# Tuning a helical minibinder against a bacterial sulfurtransferase

How do you grip a surface that is part grease and part charge? This site on a Pseudomonadota sulfurtransferase sets an exposed tryptophan and valine among acidic side chains, beside a glycine-containing loop. Covering it means displacing water without stranding polar groups.

Target sequence: MERYMTRQFNIDGKVIETNEQGFLCNLDDWSEAFAEALAKEEGIKLFVDHWELIGYFREYYEEHQKCPTMHTMVVTLGKGKGDQFHDQKAYEQHIYSLFHTDPVHELCKLAGLPMPPPDT

Starting binder, 91 residues: QKKAKELAKKAEELKKQIEELLKKMVREERLFKKRRKEKQKALKGKKDKKKAKKILKRHEKRFQTYMKIIIRFLRKYVEEYKEVLKALAKQ

Structure prediction before any mutation:
């Protein structure tokens, strides 16, 4: 029998568990309140652009049963944003600025999805 | 005077944030309509109509959820803007 350390979040009176990194133990426990609580612990304040990305990750996972890559995210969400970002690289740099570490890894946590494979 | 200058700077920042959210709402509606048309075309030839309907419903739900979030931020910034203007009127 395997034992592992978990983290606990109190979300609207319900105890929600994650692993030590912040990935949900039960993906059905995800909520916007959970995402806010996790972001707060990681020192990230969620603004509109974070929520766009979180929503995209959740939609993508429901359709494909995996998290999107950085490239897929930038190409898909960057299309039609030419009035805000000069090119694809400018949008990519903006996404990196929203997080302290790897955006894909952080977005999978915030969106309540499984940890992505390394370097995918 | 120092306080009035700080409040005026805050009011200007809030005004810019409100303007950017309003622009974002217009852009997001335009993008949603375009992307929905593209998804409808891509799904037109598919035999599994139930799956196609589910994909389109999921895409619409994400848009509606995102718009609600943008409106929530907009409401917050408008209330903050009103409070800053009220405080400036007292200076």
């Amino acid at each position: 029998m395997e034992r592992y350390m978990t983290r606990q979040f109190n979300i609207d009176g319900k105890v929600i568990e994650t692993n030590e990194q912040g990935f949900l133990c039960n993906l059905d426990d995800w909520s916007e309140a959970f995402a806010e609580a996790l972001a707060k612990e990681e020192g990230i304040k969620l603004f509109v652009d974070h929520w766009e990305l979180i929503g995209y990750f959740r939609e993508y996972y429901e359709e494909h049963q995996k998290c999107p890559t950085m490239h897929t995210m930038v190409v898909t969400l960057g299309k039609g944003k030419g009035d805000q970002f000069h090119d694809q690289k400018a949008y990519e740099q903006h996404i990196y600025s929203l997080f302290h570490t790897d955006p894909v890894h952080e977005l999978c946590k915030l969106a309540g999805l499984p940890m992505p494979p390394p370097d995918t | 005077q120092k306080k009035a200058k700080e409040l005026a700077k805050k009011a200007e920042e809030l005004k810019k944030q409100i303007e950017e959210l309003l622009k974002k709402m217009v852009r997001e509606e335009r993008l949603f309509k375009k992307r929905r048309k593209e998804k409808q075309k891509a799904l037109k030839g598919k035999k599994d109509k139930k799956k196609a309907k589910k994909i389109l419903k999921r895409h619409e739900k994400r848009f509606q959820t995102y718009m609600k979030i943008i409106i929530r931020f907009l409401r917050k910034y408008v209330e903050e803007y009103k409070e800053v203007l009220k405080a400036l009127a007292k200076q």

All structures and binding effects here come from computer models, not measurements. Each candidate is compared with the baseline, the best design so far. Mutations are always in the binder, and the contacts they make or lose are with the target.

## R27K, L31F, Y66L, F73Y

Binder Arg27 engages target Asp83 and Gln84, Leu31 touches Gly80, Tyr66 covers Val48, Trp51 and Glu52, and Phe73 covers Phe47, Val48 and Trp51. What do these mutations do to affinity?

Prediction: It falls sharply.

Tyr73 adds hydrogen bonds to target Trp51 and the Leu46 backbone, but both Leu66 and Tyr73 leave Val48, and Lys27 forms no salt bridge. Lost packing may outweigh the additions.

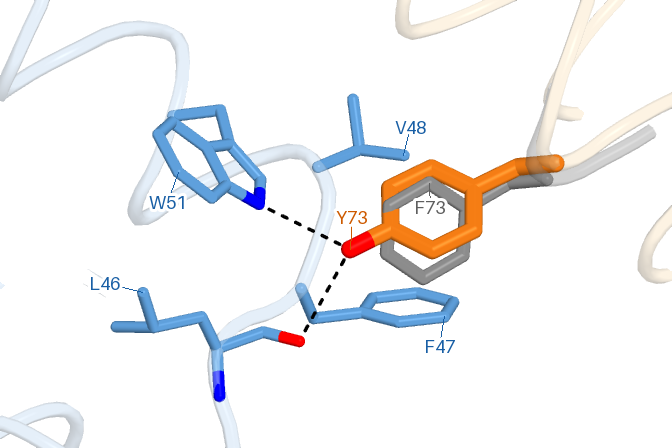
F73Y near target Leu46, Phe47, Val48 and Trp51, with the old side chain gray, the new one orange and target residues blue. These views use one predicted model apiece and draw its polar contacts as dashes; some don't hold up in repeat predictions, and the text doesn't count them.

## K24V, R27E, E38D

Binder Lys24 touches target Val48 and pairs with Asp49, Arg27 pairs with Asp83, and Glu38 has no lasting partner. How does this set look for binding?

Prediction: Promising; binding improves.

Both salt bridges disappear and Glu27 sits near the like-charged Asp83, while binder Arg30 gains a hydrogen bond to the Gly80 backbone. These contacts do not readily explain the gain. All three mutations enter the baseline.

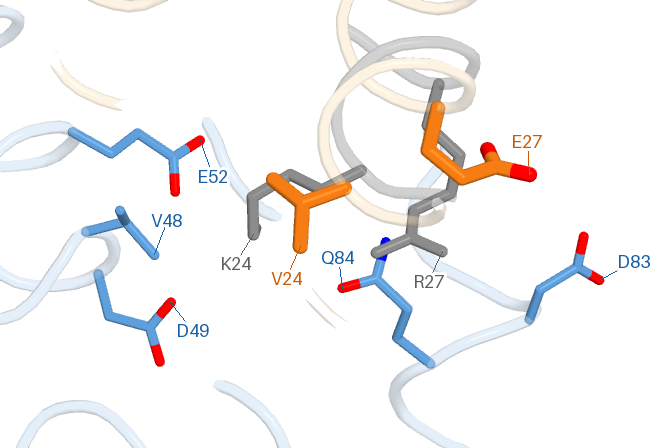
R27E and K24V near target Val48, Asp49, Glu52, Asp83 and Gln84.

## E27A, F63H, T65N, F73V

Binder Glu27 neighbors target Asp83, Phe63 has no partner, Thr65 grazes Glu32, and Phe73 covers the hydrophobic patch around Trp51. Are these mutations likely to harm binding?

Prediction: Yes, severely.

No reliable binding arrangement emerges. Valine may be too small to replace the ring at 73.

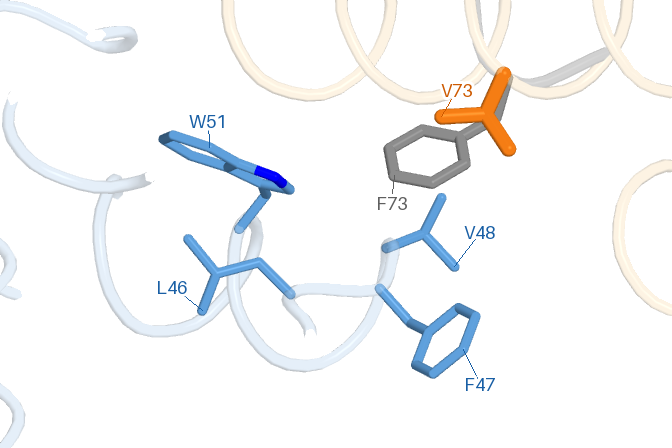
F73V overlaid on the earlier pose, near target Leu46, Phe47, Val48 and Trp51.

## I55R, H59F, F73V

Binder Ile55 rests against target Glu63, His59 has a backbone hydrogen bond with Glu59, and Phe73 covers the patch. How does affinity respond?

Prediction: It drops steeply.

The binder shifts, with Arg55 and Phe59 disengaged. Val73 touches target Glu32 and Trp51 but misses Phe47 and Val48, again suggesting insufficient reach.

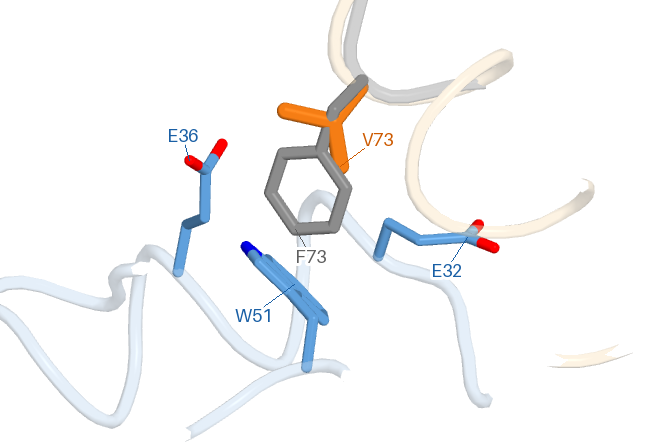
F73V near target Glu32, Glu36 and Trp51, with the old binder overlaid on the new pose.

## E28Q, R35Q, I69V, I70T

Binder Glu28 lies near target Glu52, and Arg35 hydrogen-bonds to the Leu77 and Lys79 backbone. Ile69 touches Glu32 and Trp51; Ile70 touches Val48. What is the outlook for binding?

Prediction: Very poor; it deteriorates greatly.

The model cannot place this binder with confidence. Shortening Arg35 and trimming both isoleucines could weaken separate footholds together.

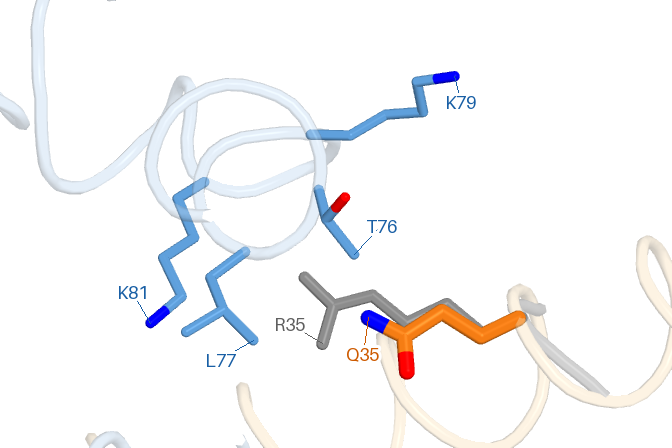
R35Q overlaid on the earlier pose, near target Thr76, Leu77, Lys79 and Lys81.

## R30S, R35I, I55N

Binder Arg30 and Arg35 hydrogen-bond to the backbone around the target loop, while Ile55 meets Glu63. Is replacing them likely to hurt?

Prediction: Yes, badly.

The pose shifts, Ser30 and Asn55 disengage, and Ile35 only brushes target Lys79 and Gly80. Isoleucine's side chain cannot donate hydrogen bonds and serine is short, probably leaving the loop unheld.

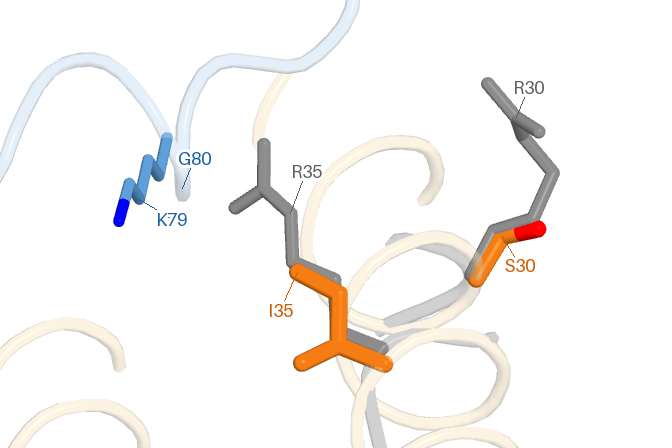
R35I and R30S near target Lys79 and Gly80, with the old binder overlaid on the new pose.

## E27T, R58K, R62Q, F73Y

Binder Glu27 neighbors target Asp83, Arg58 pairs with Glu62, and Phe73 covers the patch. Arg62 lies across Gly55 and Tyr56 and pairs with Glu59. What happens to affinity?

Prediction: It decreases.

Lys58 preserves its salt bridge, and Tyr73 keeps its packing while adding hydrogen bonds. Gln62 retains only target Gly55, making the loss of arginine's length and charge a plausible cause.

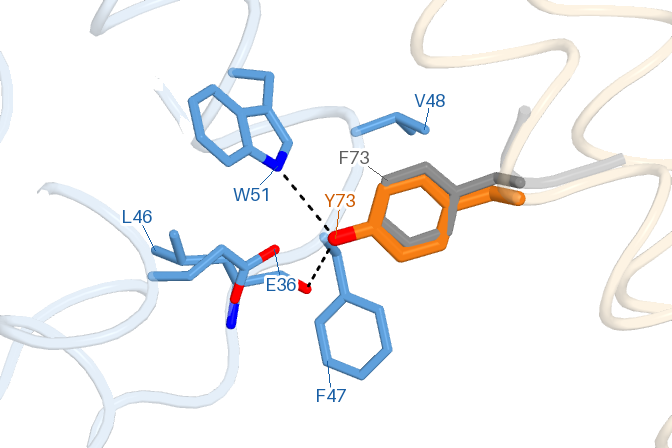
F73Y near target Glu36, Leu46, Phe47, Val48 and Trp51.

## E28H, R62N, I70F, F73V

Binder Glu28 neighbors target Glu52, Arg62 pairs with Glu59, and Ile70 and Phe73 both touch Val48. How does binding fare?

Prediction: Poorly, with a large decline.

The binder docks differently. Phe70 meets target Trp51 and Glu52, Val73 keeps only Trp51, and Asn62 skims the acidic helix. A ring at 70 apparently cannot offset the other changes.

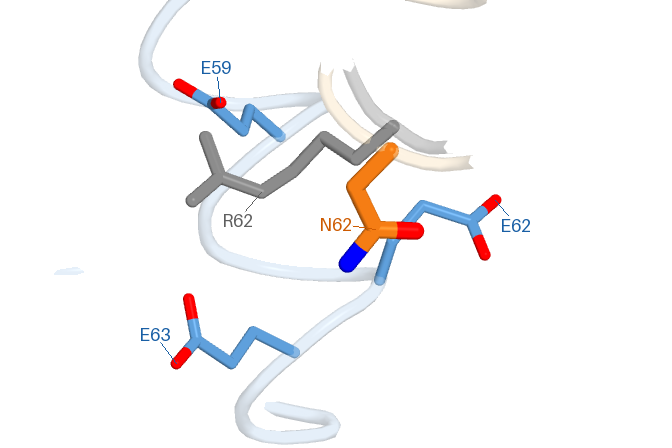
R62N near target Glu59, Glu62 and Glu63, with the old binder overlaid on the new pose.

## E27D, L31M, Y66F, F73H

Binder Glu27 neighbors target Asp83, and Leu31 touches Gly80 and Lys81. Tyr66 and Phe73 cover the patch, with Tyr66 also hydrogen-bonding to the Val48 backbone. Are these mutations likely to be damaging?

Prediction: Yes, very.

No convincing complex results. Phe66 lacks tyrosine's hydroxyl and His73 is smaller and more polar, so keeping rings alone may be insufficient.

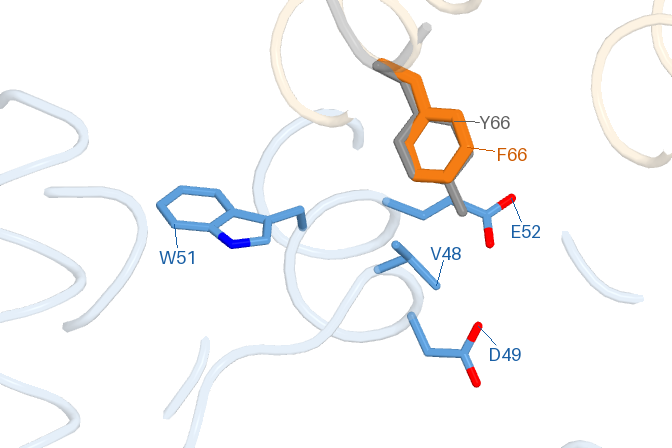
Y66F near target Val48, Asp49, Trp51 and Glu52.

## Q17E, R35H, A52K

Binder Gln17 and Ala52 have no regular target partners; Arg35 holds the Leu77 and Lys79 backbone. What is the effect on affinity?

Prediction: A large decrease.

None of the new residues engages the target, and the contacts of binder Arg30 and Ile55 vanish too. Histidine is probably too short here, though A52K could also contribute.

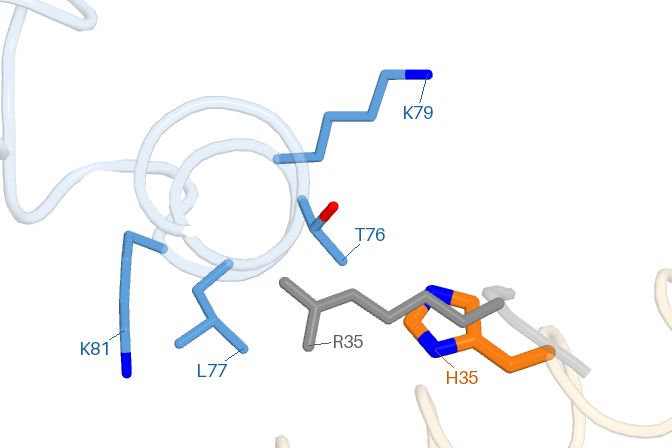
R35H near target Thr76, Leu77, Lys79 and Lys81.

## R35M, R58E, R62M, I69L

Binder Arg35 holds the loop, Arg58 and Arg62 pair with target Glu62 and Glu59, and Ile69 touches Glu32 and Trp51. How does this combination look?

Prediction: Poor; binding weakens drastically.

Its placement is uncertain. Methionine offers length without charge, and Glu58 would likely repel the target's glutamates.

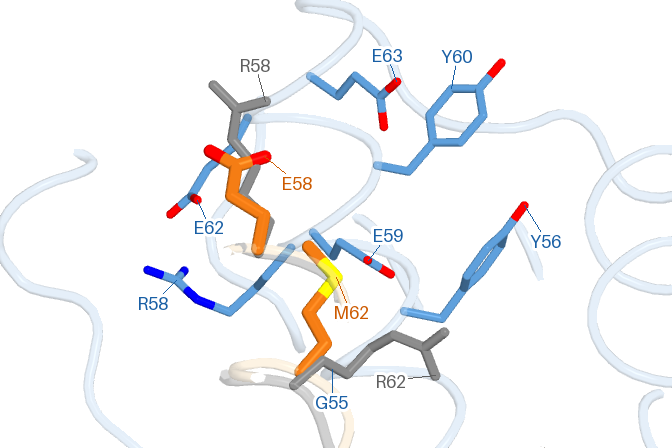
R62M and R58E overlaid on the earlier pose, near target Gly55, Tyr56, Glu59, Glu62 and Glu63.

## E27D, R58Y, Y66D

Binder Glu27 neighbors target Asp83, Arg58 pairs with Glu62, and Tyr66 covers Val48, Trp51 and Glu52. Is binding likely to suffer?

Prediction: Yes, heavily.

No dependable pose appears. Tyr58 cannot form a salt bridge, and Asp66 would put an acid beside target Glu52, both plausible penalties.

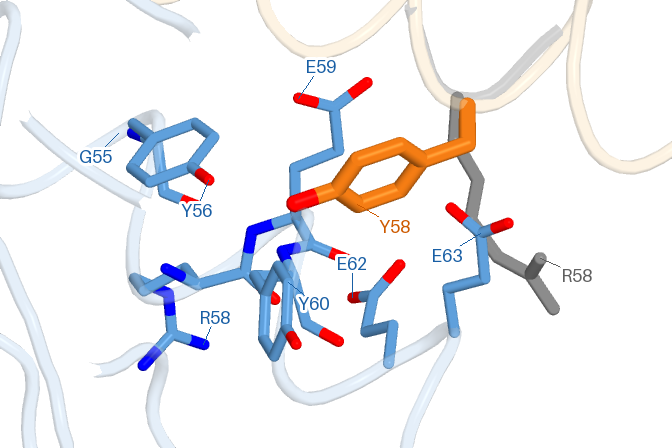
R58Y overlaid on the earlier pose, near target Gly55, Tyr56, Glu59, Glu62 and Glu63.

## R35Y, R58L, F73I

Binder Arg35 holds the loop, Arg58 pairs with target Glu62, and Phe73 covers the patch. Where does affinity go?

Prediction: Far down.

The model finds no secure fit. Losing both arginines and a flat ring may disturb several parts of the interface at once.

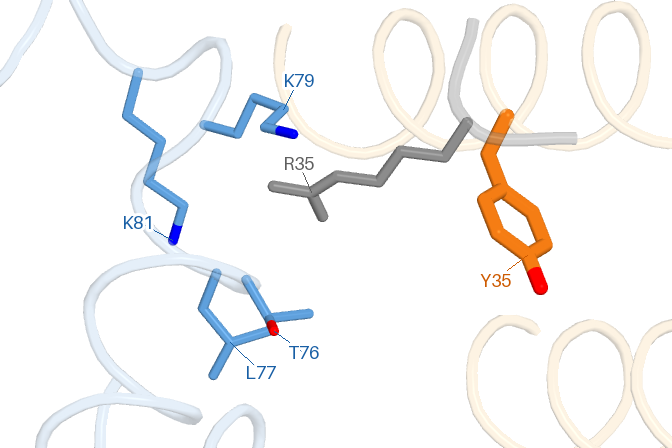
R35Y overlaid on the earlier pose, near target Thr76, Leu77, Lys79 and Lys81.

## L21M, R30K, R62S, Y66F

Binder Leu21 touches target Val48, Arg62 pairs with Glu59, and Arg30 and Tyr66 hydrogen-bond to the Gly80 and Val48 backbone, respectively. What are the prospects for binding?

Prediction: Poor; it becomes much weaker.

Met21 and Phe66 preserve the packing, but both backbone hydrogen bonds go, and Ser62 touches Glu59 without a salt bridge. Packing alone seems insufficient.

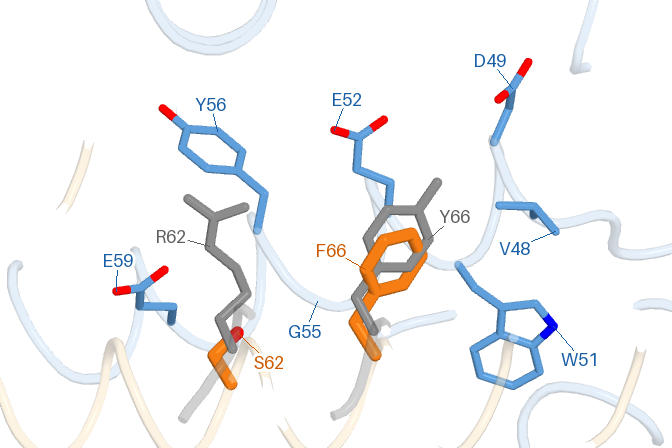
Y66F and R62S near target Val48, Asp49, Trp51, Glu52, Gly55, Tyr56 and Glu59.

## I55L, I69T, R72L

Binder Ile55 meets target Glu63, Ile69 touches Glu32 and Trp51, and Arg72 pairs with Glu32. Are these mutations likely to be harmful?

Prediction: Yes, strongly.

Leu55 keeps its contact and Thr69 still meets Trp51, but neither Thr69 nor Leu72 engages Glu32. Releasing that acid may loosen the interface, since binder Arg30, His59 and Tyr66 also lose hydrogen bonds.

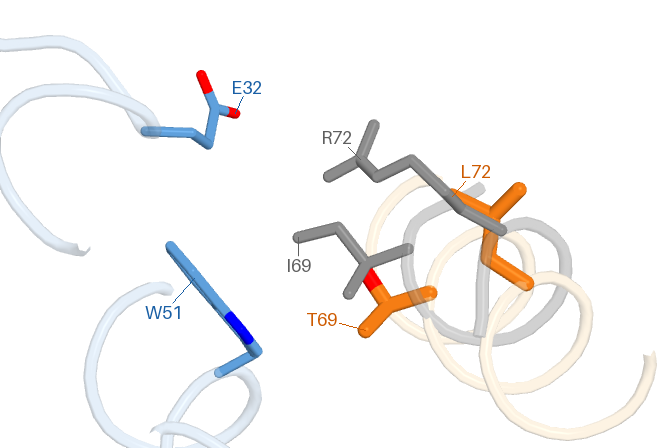
I69T and R72L near target Glu32 and Trp51.

## Q17E, K23Y, K34I, K68R

None of these binder positions makes a persistent target contact. How does mutating them affect affinity?

Prediction: It increases.

Tyr23 settles against target Gln84 and Arg68 forms a salt bridge with Glu32, while Glu17 and Ile34 stay unengaged. Extending the interface while preserving its center probably helps, though no mutation is tested alone. All four join the baseline.

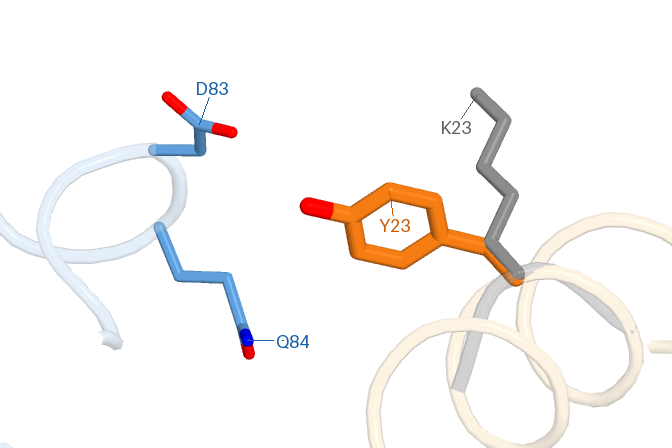
K23Y near target Asp83 and Gln84.

## R35Y, Y66L, F73N

Binder Arg35 holds the target's Leu77 and Lys79 backbone, while Tyr66 and Phe73 cover the patch. How does this candidate look for binding?

Prediction: Poor; binding falls off sharply.

No trustworthy docking emerges. Removing both rings along with the loop-binding arginine likely leaves too little grip.

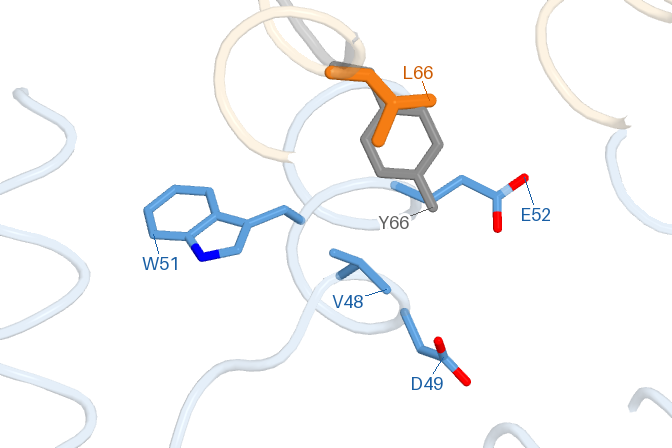
Y66L overlaid on the earlier pose, near target Val48, Asp49, Trp51 and Glu52.

## The resulting design

The best design combines K24V, R27E and E38D with Q17E, K23Y, K34I and K68R. It is predicted to bind far better than the start, with a confidently modelled interface.

Final sequence: QKKAKELAKKAEELKKEIEELLYVMVEEERLFKIRRKDKQKALKGKKDKKKAKKILKRHEKRFQTYMRIIIRFLRKYVEEYKEVLKALAKQ

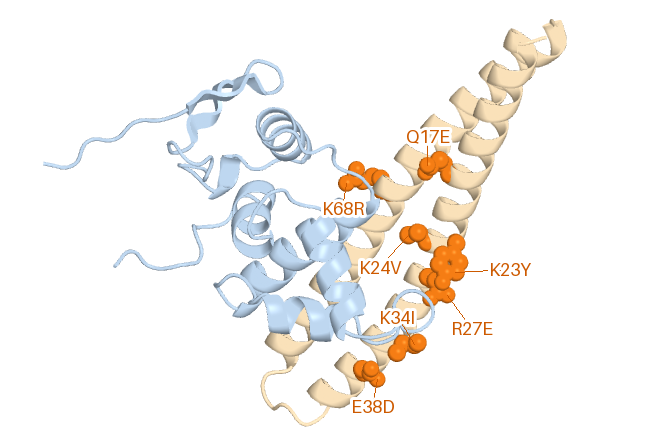
The final complex, with the target pale blue, the binder pale orange and mutated side chains as orange spheres.

## What this target wants

Because mutations arrive in groups, individual preferences remain inferences. The predictions favor covering target Phe47, Val48 and Trp51 with binder Tyr66 and Phe73, supported by the nonpolar Leu21, Ile69 and Ile70.

Around that center, they favor long, positive side chains: binder Arg58 and Arg62 for target Glu62 and Glu59, and Arg68 and Arg72 for Glu32. Binder Arg30 and Arg35 supply hydrogen bonds to the backbone around the loop, and Tyr23 adds contact with target Gln84.

They disfavor shrinking the central rings, removing these arginines or facing the acidic helix with another acid. Not every salt bridge needs preserving, however: those at binder positions 24 and 27 are lost in a design predicted to bind better.